The target was a nucleotidyltransferase domain-containing protein from Hyphomicrobiaceae.

Target sequence: MQRADVMHLIKKLEPSIRALGASSVYLFGSTARDEASESSDVDILVDRAAPERLGFPEFFELEELLETALGVDIDLVTREALHPVLKAEIEQTAIRVL

Starting minibinder sequence: MKESIVEIAEELFGFYMYAYENPELIKEGRRELRELKELVKDSENPDGQRLYRIIKNIEKNDDDDAESFARDLKSVLRILFRFLKDEYFFIRR

Computed backbone of the complex, before any changes:
Amino acid sequence: MQRADVMHLIKKLEPSIRALGASSVYLFGSTARDEASESSDVDILVDRAAPERLGFPEFFELEELLETALGVDIDLVTREALHPVLKAEIEQTAIRVL
Amino acid sequence: MKESIVEIAEELFGFYMYAYENPELIKEGRRELRELKELVKDSENPDGQRLYRIIKNIEKNDDDDAESFARDLKSVLRILFRFLKDEYFFIRR
């Protein structure tokens, strides 16, 4: 799936994404580089709207919402859950969608 | 007086989210996984049976590394979300 298509679909979901407690959504990895295969997971970085938002059920509801809309597997992460060795590179190359 | 599976899920989510910041809590997180395994050991739900198997396999890998721990927890949490969602969705129908 091309990056532009992924970004378009995510933008259409903005009200639902915000309702679950997310504030910012970024693409990273092969999809952000427009190098994804048809079987590639889509790597998505999300920020919480507030510290108490996007808890366990909302996080996995959001991942499932995105998987359903995009028709591909999603790997959803927050900044805290990024491997520290990779974090700086991911933050420098991520593409903001919302 | 039993901790609900929901409470365990929320605690495990916190351990997953902050595994790199709080590696000293890995042992506590593995204890909570053992407790979850016991709570689902006789489950007739396929996701409960998957939870039992995945936790049992995780226990074979005696690794206190934060990367492995976070990866293991995320795998458990995905199945646990589906396990709890099936119960929740059935009740809300």

All structures, and all gains, losses and ties in binding, were estimated by computation rather than measured.

## Round 1

In the variant with glutamate 10 to serine and tyrosine 20 to phenylalanine, the predicted interaction with the target was preserved. Neither residue at position 10 made steady contact. Phe20 packed against target Ala81, Leu82, His83 and Pro84 as tyrosine had, suggesting that the hydroxyl was dispensable. The starting design remained the running best.

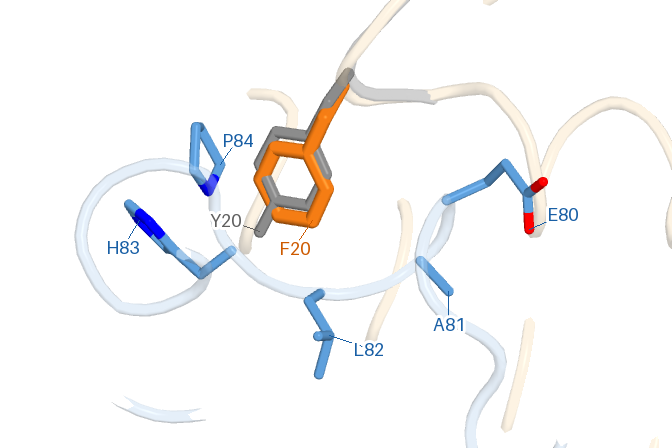
Tyrosine 20 to phenylalanine beside target Glu80 to Pro84, with the old side chain gray, the new one orange and target residues blue. The close-ups each come from a single predicted structure, whose polar contacts are dashed; only those that persist from model to model count as bonds in the text.

## Round 2

Glutamate 10 to alanine, tyrosine 18 to lysine, tyrosine 20 to leucine and arginine 78 to lysine gave a likely poorer binder than the running best. Lys18 lost the packing against target Glu80, while Ala10 stayed off the interface. Leu20 kept its predecessor's partners, and Lys78 retained target Phe60 and Glu63 while adding a salt bridge to target Glu67. The loss of aromatic surface at positions 18 and 20 was a plausible cause.

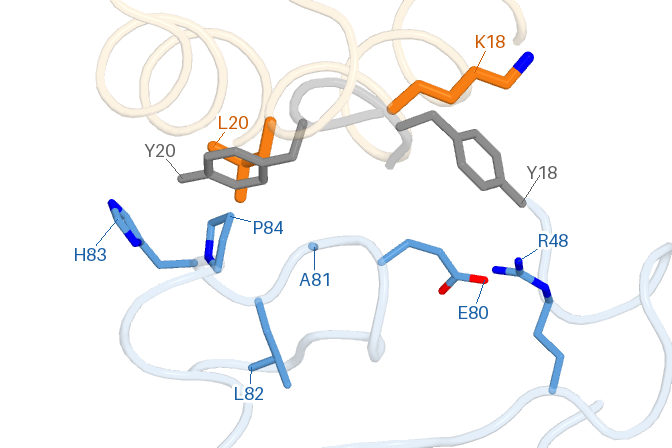
Tyrosine 20 to leucine and tyrosine 18 to lysine, with target Arg48 and Glu80 to Pro84.

## Round 3

With glutamate 67 to glutamine and leucine 77 to isoleucine, the binder was predicted to bind less readily. Gln67 added a hydrogen bond to target His83, and Ile77 still met target Phe56 and Phe60, so the contacts did not explain the decline. Isoleucine's branch near the backbone may have fitted the two rings less well.

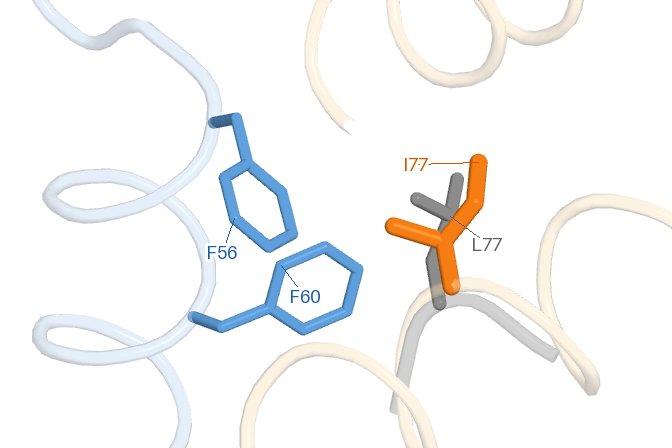
Leucine 77 to isoleucine beside target Phe56 and Phe60.

## Round 4

Substituting glutamate 10 to glutamine, arginine 78 to glycine, leucine 80 to lysine and lysine 85 to tyrosine left a much weaker predicted binder. The complex could not be modelled reliably. The substitutions removed the binder's charged partners for target Glu63 and Glu64, and glycine may have destabilized helix 4. Leu80 had only grazed target Phe56, so lysine there might instead have disturbed the binder's own packing.

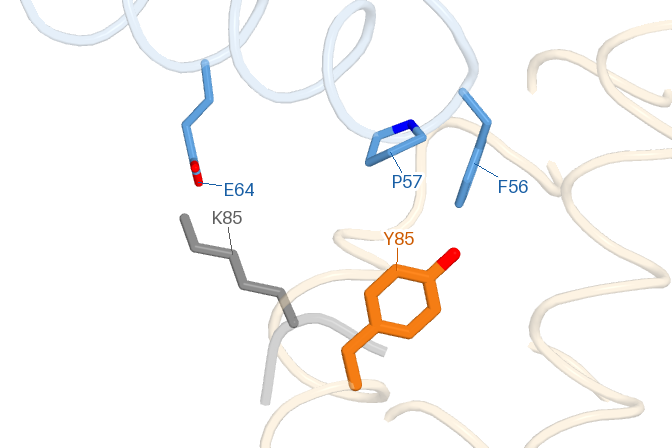
Lysine 85 to tyrosine, laid onto the earlier design's pose, with target Phe56, Pro57 and Glu64.

## Round 5

The binder bearing glutamate 67 to tyrosine and leucine 77 to tryptophan was expected to engage the target far less tightly than the running best. No dependable binding arrangement emerged. Leu77 had rested against target Phe56 and Phe60, where tryptophan was probably too bulky, although the larger neighbour for target His83 could also have contributed.

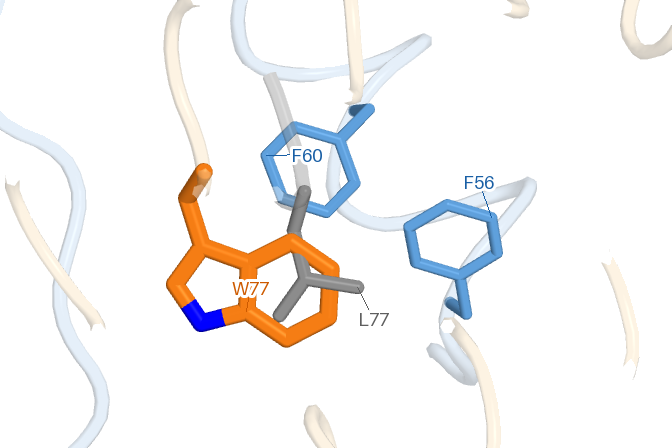
Leucine 77 to tryptophan beside target Phe56 and Phe60.

## Round 6

In the variant with alanine 9 to glutamate, tyrosine 20 to leucine, leucine 77 to isoleucine and phenylalanine 81 to tryptophan, the computed interaction was greatly weakened. The binder's placement became uncertain. Ala9, Leu77 and Phe81 had all packed against target Phe56, so charge, altered branching and extra bulk may together have disrupted the fit around that ring.

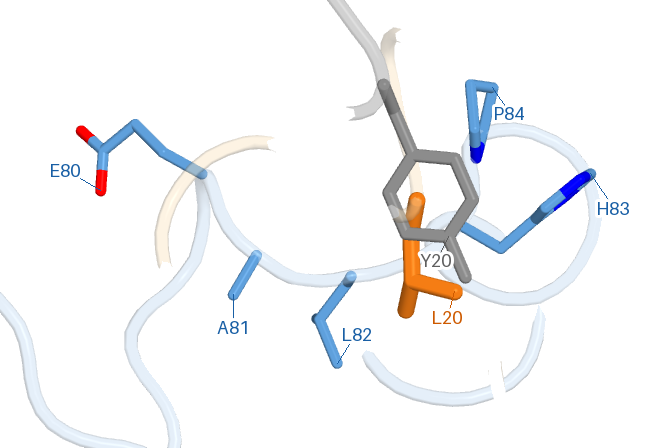
Tyrosine 20 to leucine beside target Glu80 to Pro84.

## Round 7

Glutamate 10 to leucine and arginine 78 to glutamate produced a likely poorer binder than the running best. Leu10 gained contact with target Phe56, and Glu78 still packed against target Phe60. However, the salt bridge to target Glu63 gave way to two negative charges close together, a repulsion that probably outweighed the added packing.

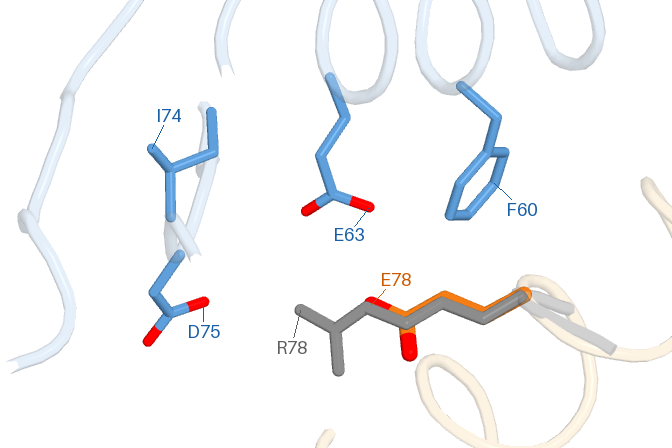
Arginine 78 to glutamate with target Phe60, Glu63, Ile74 and Asp75.

## Round 8

With phenylalanine 15 to tyrosine, alanine 19 to valine, tyrosine 20 to phenylalanine and arginine 92 to valine, the binder was predicted to bind more readily. Positions 15 and 19 remained off the interface, and position 20 kept its partners. Unlike arginine, Val92 packed against target Pro57, Glu58 and Glu61. Binder Phe90 also reached target Phe56 and Pro57, and binder Lys85 gained a salt bridge to target Glu61.

Recruitment of the terminal loop may have explained the gain, although no substitution was tested alone. All four were carried forward in the new running best.

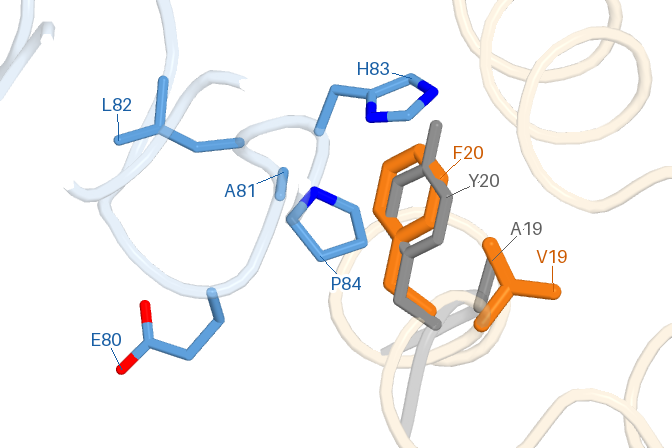
Tyrosine 20 to phenylalanine and alanine 19 to valine, with target Glu80 to Pro84.

## Round 9

Substituting phenylalanine 13 to methionine and phenylalanine 20 to histidine left a weaker predicted binder. Met13 kept target Phe56 and Phe59 but lost Gly55 and Phe60, while His20 kept target His83 and Pro84 but lost Ala81 and Leu82. Binder Met17 and Tyr18 gained contacts with target Arg48, apparently too little to replace the coverage of two broad hydrophobic rings.

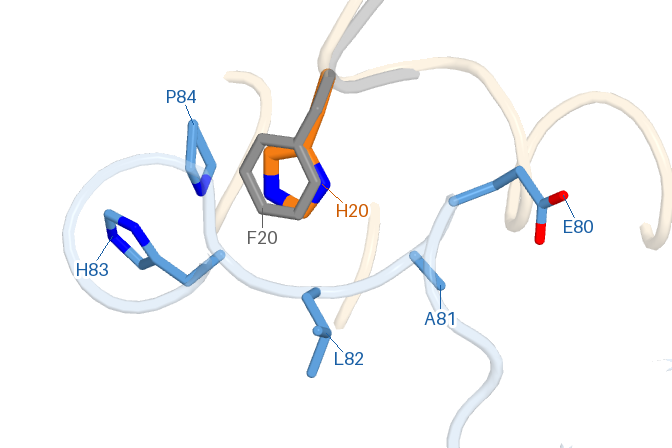
Phenylalanine 20 to histidine beside target Glu80 to Pro84.

## Round 10

The binder bearing phenylalanine 13 to isoleucine, phenylalanine 20 to lysine, glutamate 67 to histidine and leucine 77 to tyrosine was expected to engage the target far less tightly. No reliable complex was obtained. Phe13 and Leu77 had shared target Phe56 and Phe60, while Phe20 and Glu67 had met target His83, the glutamate by then forming a hydrogen bond. Disturbing both patches at once probably left no secure anchor.

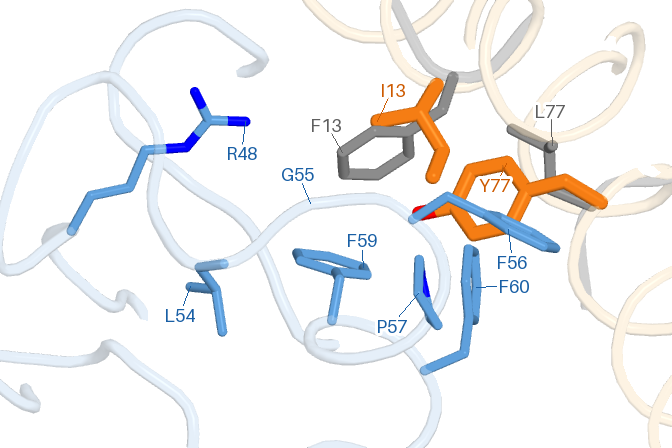
Phenylalanine 13 to isoleucine and leucine 77 to tyrosine, laid onto the earlier design's pose, with target Phe56, Phe59 and Phe60.

## Round 11

In the variant with phenylalanine 13 to aspartate and valine 92 to histidine, the predicted interaction was severely weakened. The model did not settle on a credible arrangement. A short, charged aspartate was poorly suited to the target phenylalanines that Phe13 had covered. It seemed the likelier cause, since the starting design had docked without steady contact from position 92.

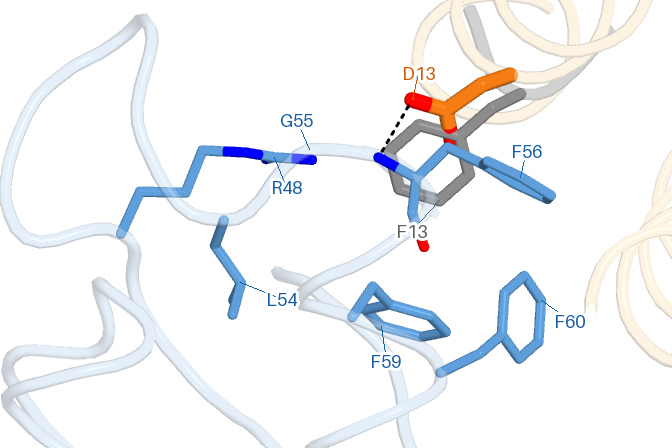
Phenylalanine 13 to aspartate with target Gly55, Phe56, Phe59 and Phe60.

## Round 12

Lysine 74 to asparagine and leucine 77 to serine yielded a likely poorer binder than the running best. Lys74 had packed along target Phe59 and Phe60, formed a salt bridge with target Asp75 and hydrogen-bonded to the backbone of target Leu76. The shorter, neutral asparagine merely brushed the rings. Ser77 kept target Phe60 but lost Phe56, so both polar and hydrophobic losses plausibly contributed.

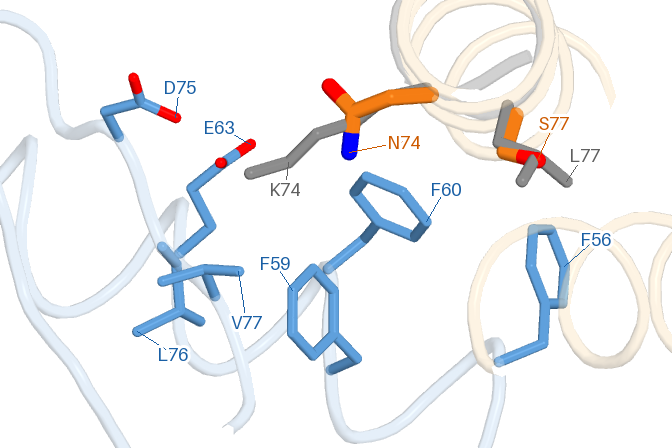
Lysine 74 to asparagine and leucine 77 to serine, with target Phe56, Phe59, Phe60, Asp75 and Leu76.

## Round 13

With methionine 17 to leucine and phenylalanine 81 to tyrosine, the binder was predicted to bind about as before. Leu17 still met target Thr78, and Tyr81 retained target Phe56, Pro57, Phe60, Glu61 and Glu64. Binder Phe90 lost its contacts and binder Lys85 its bridge to target Glu61, suggesting that these were not essential. The running best was unchanged.

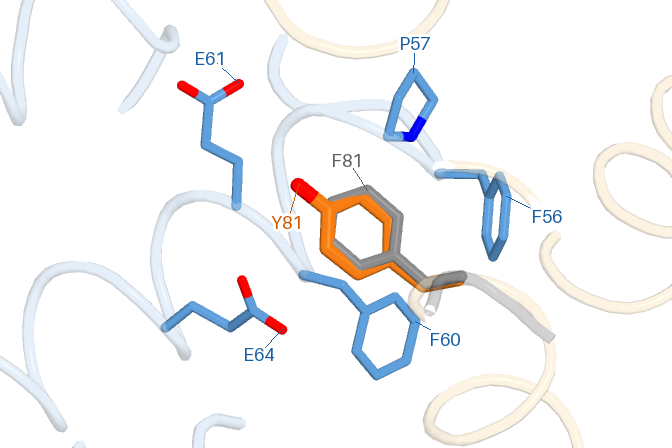
Phenylalanine 81 to tyrosine with target Phe56, Pro57, Phe60, Glu61 and Glu64.

## Round 14

Substituting alanine 9 to arginine, tyrosine 16 to phenylalanine, phenylalanine 20 to isoleucine and phenylalanine 90 to tryptophan left a much weaker predicted binder. Arg9 still touched target Phe56, but position 16 shifted from target Ala81 to Phe59, and Ile20 retained only target His83. Trp90 made no steady contact, binder Val92 lost target Pro57 and Glu58, and binder Lys85 lost target Glu61. The interface seemed to have loosened at both ends.

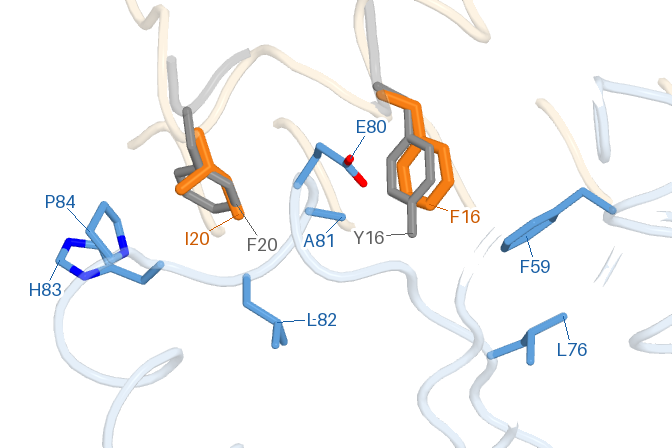
Phenylalanine 20 to isoleucine and tyrosine 16 to phenylalanine, with target Phe59 and Glu80 to Pro84.

## Round 15

The binder bearing glutamate 21 to arginine, phenylalanine 81 to leucine, leucine 84 to phenylalanine and phenylalanine 90 to lysine was expected to engage the target far less tightly. Arg21 made fuller contact with target Glu80, and Phe84 kept target Phe56. However, Leu81 no longer reached target Glu61 or Glu64, and both Lys90 and binder Val92 lost hold of the target. The smaller residue at position 81 and the detached loop probably shared responsibility.

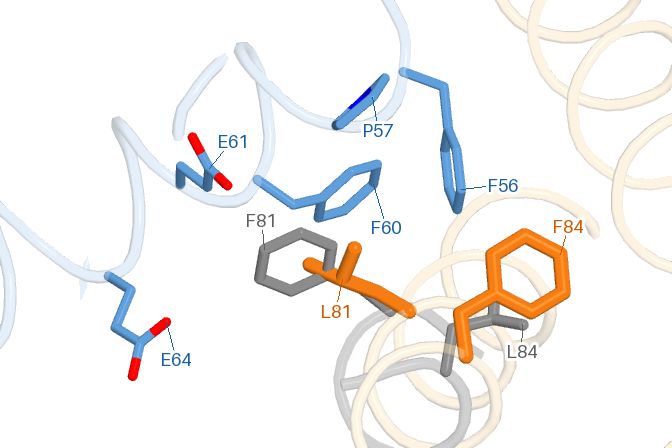
Phenylalanine 81 to leucine and leucine 84 to phenylalanine, with target Phe56, Pro57, Phe60, Glu61 and Glu64.

## Round 16

In the variant with methionine 17 to valine and aspartate 86 to serine, the predicted interaction was strengthened. Val17 packed against target Glu80 instead of Thr78, position 86 remained without steady contact, and binder Phe90 lost target Phe56. These contacts did not clearly explain the gain, though removing a negative charge may have helped against an acidic target surface. Both substitutions were kept.

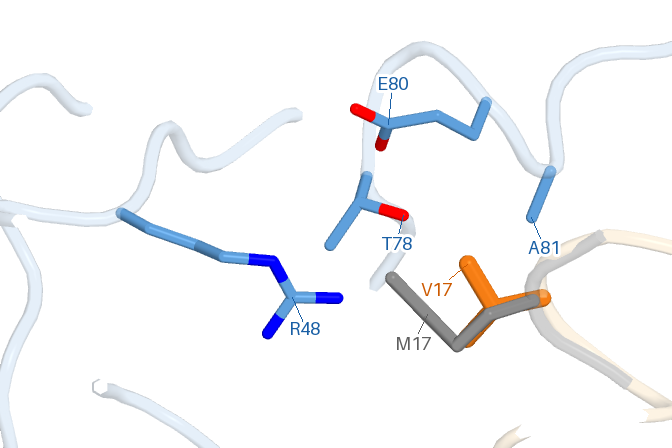
Methionine 17 to valine with target Arg48, Thr78, Glu80 and Ala81.

## What the predictions favored

The round 16 design was the best overall, with a confidently modelled interface and stronger predicted binding than the start. It carried Tyr15, Val17, Val19, Phe20, Ser86 and Val92.

Final sequence: MKESIVEIAEELFGYYVYVFENPELIKEGRRELRELKELVKDSENPDGQRLYRIIKNIEKNDDDDAESFARDLKSVLRILFRFLKSEYFFIVR

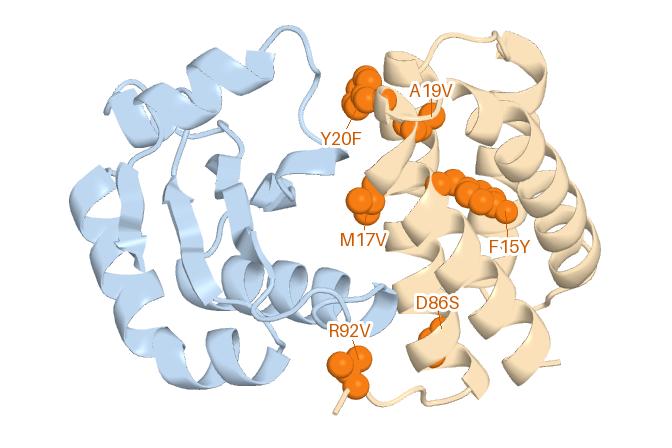
The whole final complex, with the target pale blue, the binder pale orange and side chains that differ from the start as orange spheres.

Because substitutions always came in groups, the preferences at individual positions remained inferences. Around target Phe56, Phe59 and Phe60, the predictions favored a close hydrophobic fit: phenylalanine at binder position 13, leucine at 77, and phenylalanine or tyrosine at 81, supported by Ala9 and Leu84. The target loop around His83 was best covered by phenylalanine or tyrosine at binder position 20, with binder Glu67 alongside. The target's acidic Asp75, Glu63 and Glu64 suited the long, positive side chains of binder Lys74, Arg78 and Lys85, respectively. Valines at binder positions 17 and 92 accompanied the gains, packing against target Glu80 and the area around target Pro57.

The predictions argued against charge at binder positions 9 and 13, an acidic residue facing target Glu63, shortening Lys74, replacing the benzene ring at 20 or 81, and changing the size or branching of Leu77.